The starting design is a 68-residue minibinder that rests two helices against its target, a histidine phosphatase family protein. Helix 2 runs past a cluster of target arginines, while helix 1 and the N-terminal loop extend the interface. Every structure and binding outcome here is computed, reflecting how good the modelled interface looks, and none has been checked by experiment.

Target sequence: MRELILLRHAEATPHGKEGKDDRERKLTEHGKSEARAAGQWLAEHKVTYDRVLCSPSERTRETAALALGQIEPSYEDSIYDATVGDLYDLLDKHAGDERVVLVGHNPGIEQLVAFLVEGRSEDYRGMPPAGMARLVFDGPLEPGKAKLETFWSPPN

Starting binder: MPRFADLSLAEQKARFREEYELYLKAFERYLAGRAAGDPAYLDGERYIDYVEFFRSFAKRFAAFMRKE

A model of the two together, with the target as the first chain:
């Protein structure tokens, strides 16, 4: 049995200041509290993982640092601005890792949940900031074959 | 499911078109829900993420469709 946790970055500063790259948007103070709450939830539920795949953006790095402390992340450029297909291809390369956490962005993450659980979906109720979906499955990663075991997001 | 890199060019183009349509529909639903004041759509970070995503995706899509 394999596990995949899809974690969206926590609340970040808006893009809009002159000269700032979207990749350099940092977590707000509220976003930091959201990421810490995700880490607390993982610790309380004794969740373990063998691999952390993280987008190289500041907001995902900060989220991973505050929520995930067990393993140094692998920073994967393909997670930034990823489609479902990009994320699937990356995860397929990691089929040897039994428990993976992927830290990334919408819309790719919210669509990936729908893809793995339902096969294909236009569900718009995606993943909130610092929200996570824990998926369990047997064998290869296939559309519609994952079970959504947990969906969690920080309290407002 | 085959990886994107293992698909033929025609298959890659088809996959890009399909993905573009899905993300466009998702964004349209988000914008409509937010305009209607639906609490399920109050995630403002989603607007920023979608705008950046479409900017990047549109460049990839256009470049890819010009192949061959």

Each candidate is compared with the reference, meaning the best design so far.

## Candidate 1: R46H

Binder Arg46, on helix 2, forms a salt bridge with target Glu110. What happens when histidine replaces it?

Prediction: Predicted affinity holds about level, and the reference stays. His46 only grazes target Arg8, Asn106 and Met127, and binder Glu45 stops packing against target Ala12. The lost salt bridge seems to be worth little.

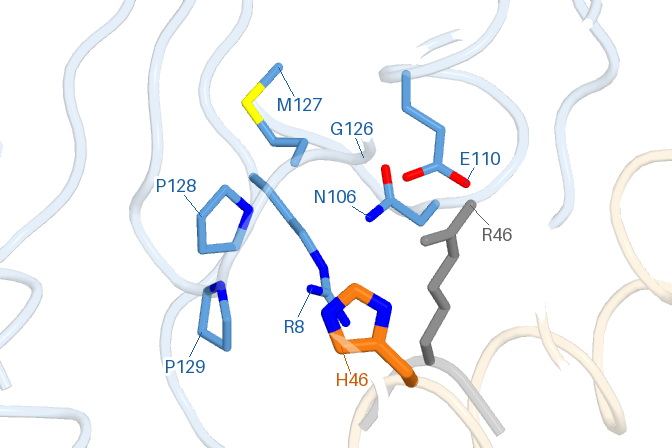
R46H, with the old side chain in gray, the new one in orange, and target residues including Arg8, Asn106 and Glu110 in blue. Only one of the repeated predictions is pictured each time, with dashes for its possible hydrogen bonds; the text counts only contacts that most of the models share.

## Candidate 2: Y50R

On helix 2, binder Tyr50 lies against target Pro107 and hydrogen-bonds to target Glu110. How does arginine fare here?

Prediction: Predicted affinity falls sharply. The binder cannot be placed with confidence. Arginine could in principle pair with Glu110, so the ring's fit against the proline may be what is missed.

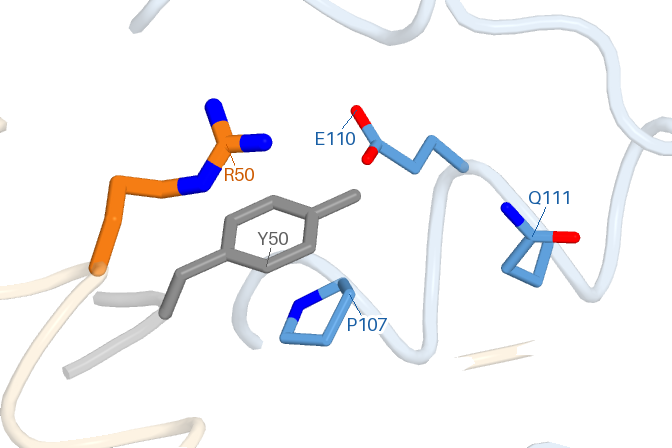
Y50R overlaid on the reference pose, with target Pro107, Glu110 and Gln111.

## Candidate 3: E19N

Binder Glu19, on helix 1, touches target Thr83 and hydrogen-bonds to it and to the target's Gly85 backbone. What does asparagine do?

Prediction: The substitution brings a fall in predicted affinity and leaves the pose uncertain. The shorter, neutral side chain may not reach the same partners.

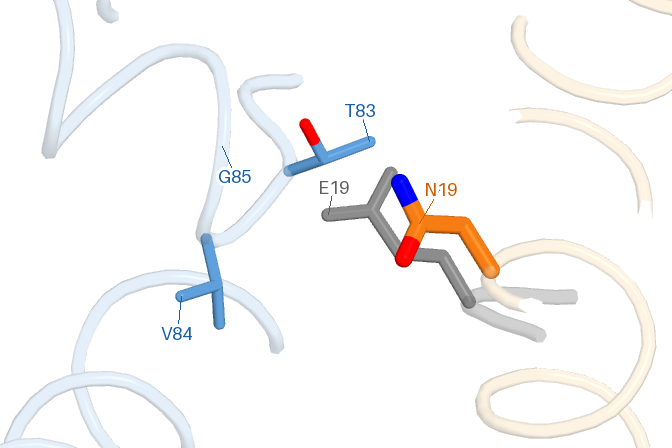
E19N beside target Thr83, Val84 and Gly85.

## Candidate 4: E45T

Binder Glu45, on helix 2, pairs with target Arg25, rests against target Ala12 and hydrogen-bonds to that alanine's backbone. What follows from a threonine?

Prediction: Affinity is predicted to fall. The binder sits differently, and Thr45 finds no lasting partner. Glutamate's reach and charge probably help fix the original orientation.

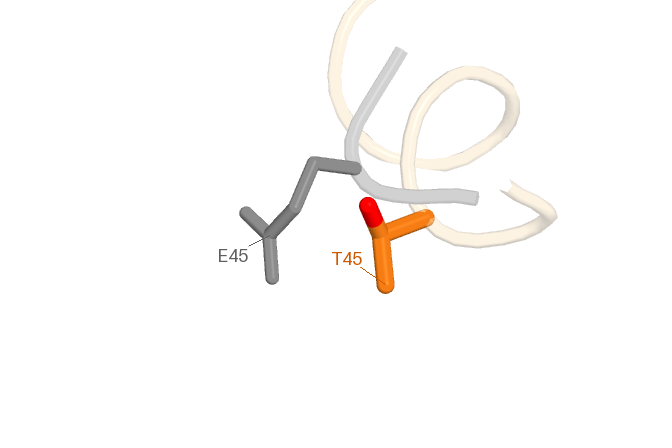
E45T, with the reference binder overlaid on the candidate's pose.

## Candidate 5: S56L

Binder Ser56, on helix 2, sits against target Asp81 and hydrogen-bonds to it. How does leucine compare?

Prediction: There is a steep fall in predicted affinity, and no reliable pose emerges. Leucine lacks the hydroxyl and likely crowds the charged aspartate with nonpolar bulk.

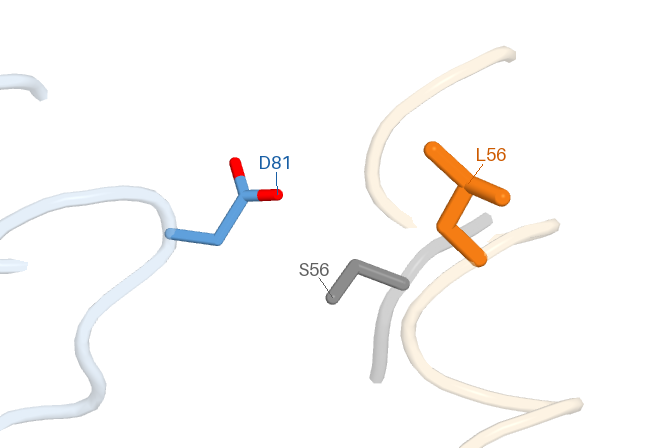
S56L overlaid on the reference pose, next to target Asp81.

## Candidate 6: E52T

Binder Glu52, on helix 2, touches target Asp22 and lies near target Asp81, all of them negatively charged. What is the effect of threonine?

Prediction: Predicted affinity is essentially unchanged, so Glu52 stays. Thr52 still touches Asp22 without the like charge, which suggests that the repulsion costs little.

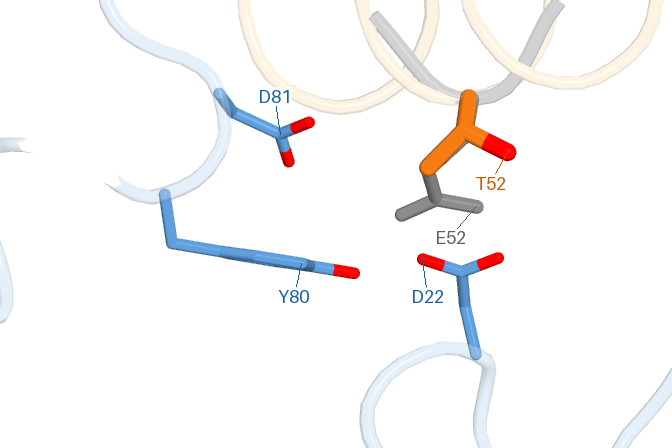
E52T with target Asp22, Tyr80 and Asp81.

## Candidate 7: F53Y

Binder Phe53, on helix 2, nestles among target Asp81, Thr83 and Pro107. What does adding a hydroxyl do?

Prediction: Predicted affinity falls a long way, and the binder's placement becomes unreliable. The site may have no room for the hydroxyl, or may bury it without a partner.

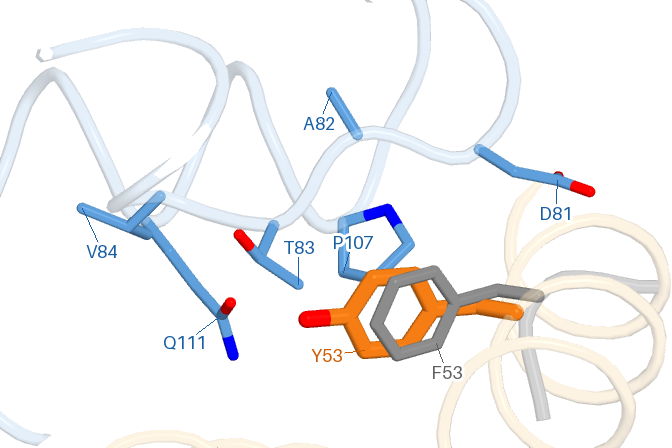
F53Y among target residues including Asp81, Thr83 and Pro107.

## Candidate 8: R46N

Binder Arg46 still pairs with target Glu110. What if it becomes asparagine?

Prediction: Predicted affinity rises, and this candidate becomes the reference. Asn46 packs against target Asn106 and hydrogen-bonds to it and to target Tyr124. Since histidine brings no gain, the benefit probably comes from the small amide's fit rather than from removing arginine.

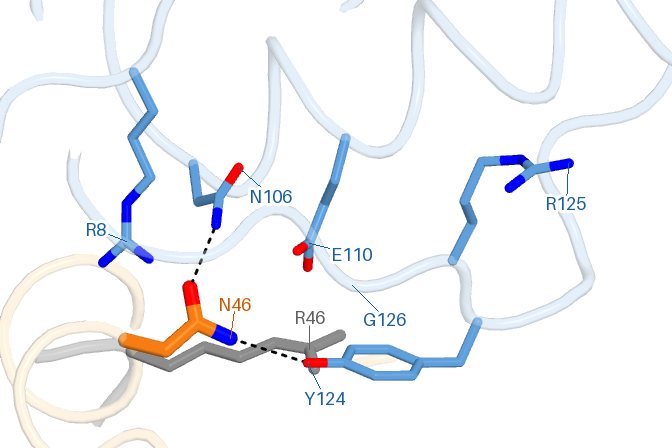
R46N near target Asn106, Glu110 and Tyr124.

## Candidate 9: D49H

Binder Asp49, on helix 2, makes salt bridges with target Arg8, Arg25 and Arg59 and a hydrogen bond with target His9. How does histidine fare?

Prediction: The result is a large fall in predicted affinity, with no trustworthy pose. A bigger, mostly neutral ring is unlikely to satisfy this concentration of positive charge.

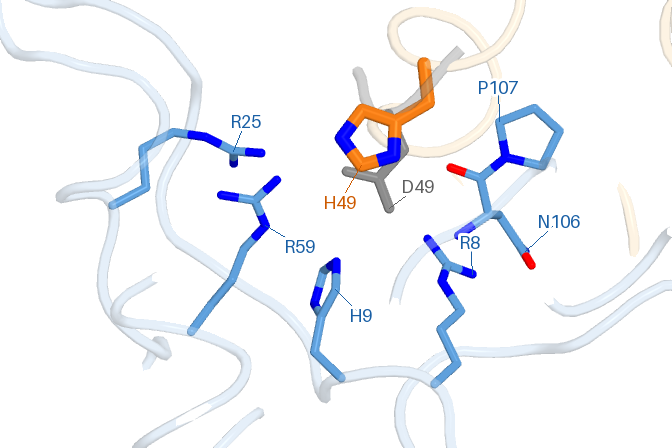
D49H with target Arg8, His9, Arg25 and Arg59.

## Candidate 10: D49A

What if binder Asp49, facing the same target arginines and His9, becomes alanine?

Prediction: Again predicted affinity falls steeply, and the pose is uncertain. Alanine is too small to crowd the site, so the missing carboxylate is the likely cause in both cases.

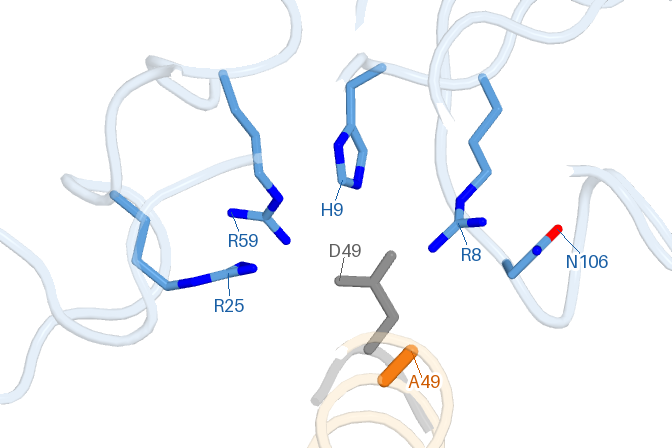
D49A overlaid on the reference pose, with target Arg8, His9, Arg25 and Arg59.

## Candidate 11: F64V

Binder Phe64, late in helix 2, has no consistent contact with the target. What does valine change?

Prediction: A rise in predicted affinity makes this the reference, with R46N retained. Val64 has no regular target partner either. Binder Arg15 comes near the like-charged target Arg120, and binder Asn46 loses its packing against target Asn106. These shifts do not explain the gain.

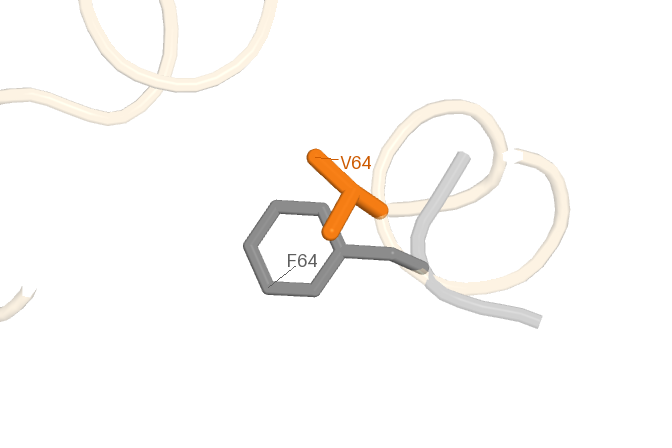
F64V, with no target residue near enough to draw.

## Candidate 12: Y50A

Binder Tyr50 now lies against target Pro107 and Glu110, still hydrogen-bonding to the latter. How does alanine compare?

Prediction: Predicted affinity falls heavily. Ala50 loses touch with the target. Elsewhere, binder Arg3 gains contact with target Lys93 and binder Glu19 with target Thr83, without making up the loss. Taken with Y50R, this suggests that the site needs tyrosine's ring, and perhaps its hydroxyl.

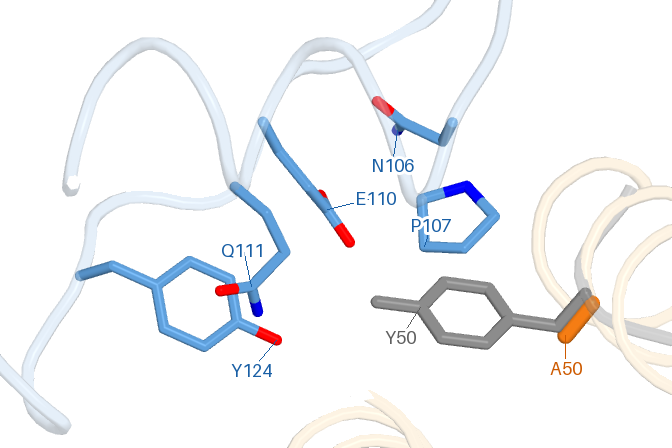
Y50A near target Pro107, Glu110 and Gln111.

## Candidate 13: Y20K

Binder Tyr20, on helix 1, makes no sustained target contact. What happens with lysine?

Prediction: Affinity is predicted to rise, and Y20K joins R46N and F64V in the reference. Lys20 does not engage the target either. Binder Arg15 is no longer close to target Arg120, which might ease repulsion, but the contacts offer no firm explanation.

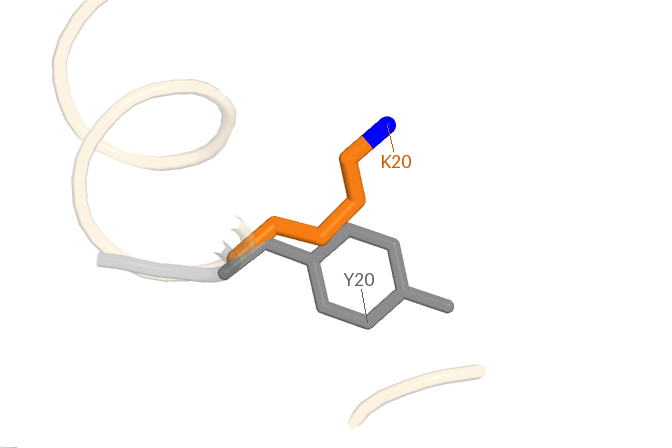
Y20K, with no target residue within drawing range.

## Candidate 14: R60E

Binder Arg60, on helix 2, forms a salt bridge with target Asp86. What does reversing its charge do?

Prediction: Predicted affinity falls far below that of the reference. Glu60 sets a negative charge beside Asp86, probably turning attraction into repulsion. Binder Glu19 also loses a hydrogen bond to the target's Val84 backbone.

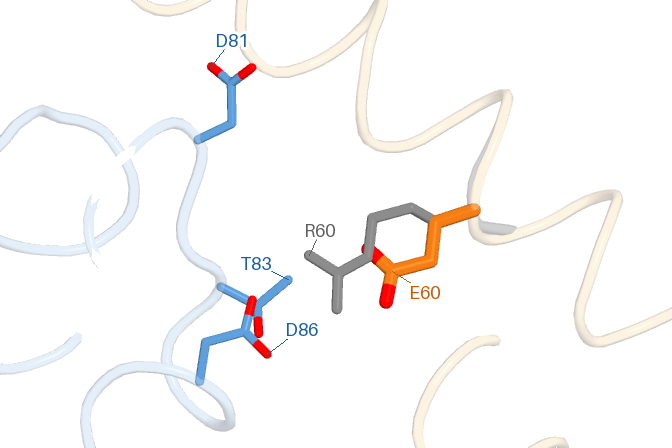
R60E with target Asp81, Thr83 and Asp86.

## Candidate 15: N46Y

Binder Asn46 hydrogen-bonds to target Asn106. How does tyrosine fare in its place?

Prediction: A sharp fall in predicted affinity follows. Tyr46 hydrogen-bonds instead to target Glu110 and the target's Met127 backbone. Among other shifts, binder Glu19 and Tyr23 lose contacts with target Val84, and binder Leu22 with target Gln111. The bulky ring may nudge helix 1 out of place.

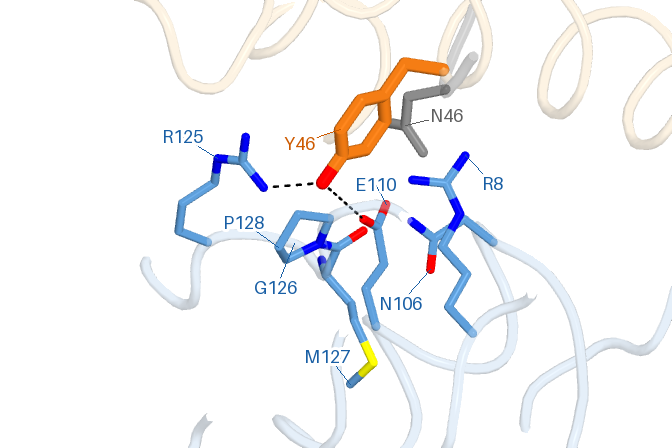
N46Y near target Asn106, Glu110 and Met127.

## Candidate 16: L22Q

Binder Leu22, on helix 1, leans on target Gln111. What does glutamine do?

Prediction: Predicted affinity hardly moves, and the reference stands. Gln22 just brushes target Gln111 and Ser121, and binder Glu19 loses its bond to the target's Val84 backbone. Leucine's packing appears to contribute little.

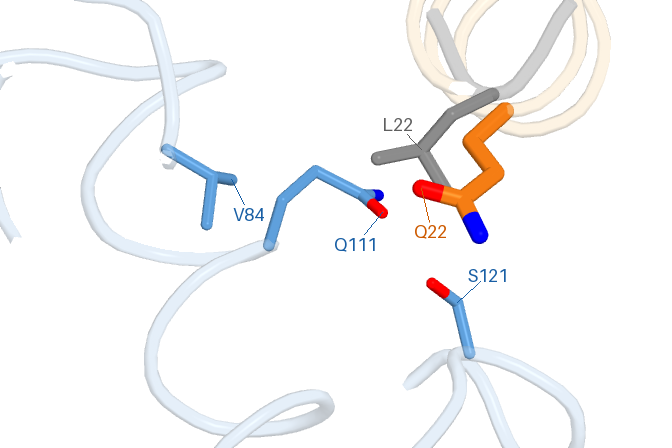
L22Q with target Val84, Gln111 and Ser121.

## What the target wants

The best design carries R46N, F64V and Y20K, and its predicted affinity is far above that of the start.

Final binder: MPRFADLSLAEQKARFREEKELYLKAFERYLAGRAAGDPAYLDGENYIDYVEFFRSFAKRFAAVMRKE

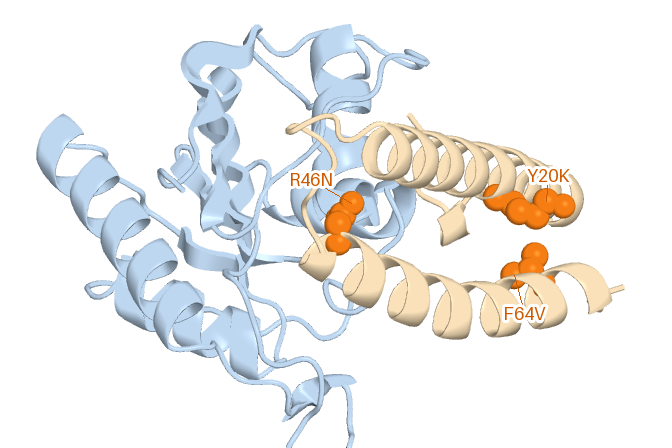
The final complex, with the target pale blue, the binder pale orange, and the Y20K, R46N and F64V side chains as orange spheres.

The predictions favor a binder anchored by helix 2. Its Asp49 supplies a carboxylate to the target's arginine cluster, supported by binder Glu45. The binder's Tyr50 and Phe53 lay aromatic rings against target Pro107, its small, polar Ser56 meets target Asp81, and its positive Arg60 faces target Asp86. At binder position 46, a compact amide that reaches target Asn106 does best of the side chains tried. On helix 1, glutamate is preferred to asparagine at position 19.

The predictions disfavor removing the binder's acid at 49 or 45, replacing the ring at 50, adding a hydroxyl at 53, placing leucine at 56 or tyrosine at 46, and reversing the charge at 60. Binder positions 22 and 52 tolerate the substitutions tried. The gains with Lys20 and Val64 suggest that binder positions outside the interface also deserve attention.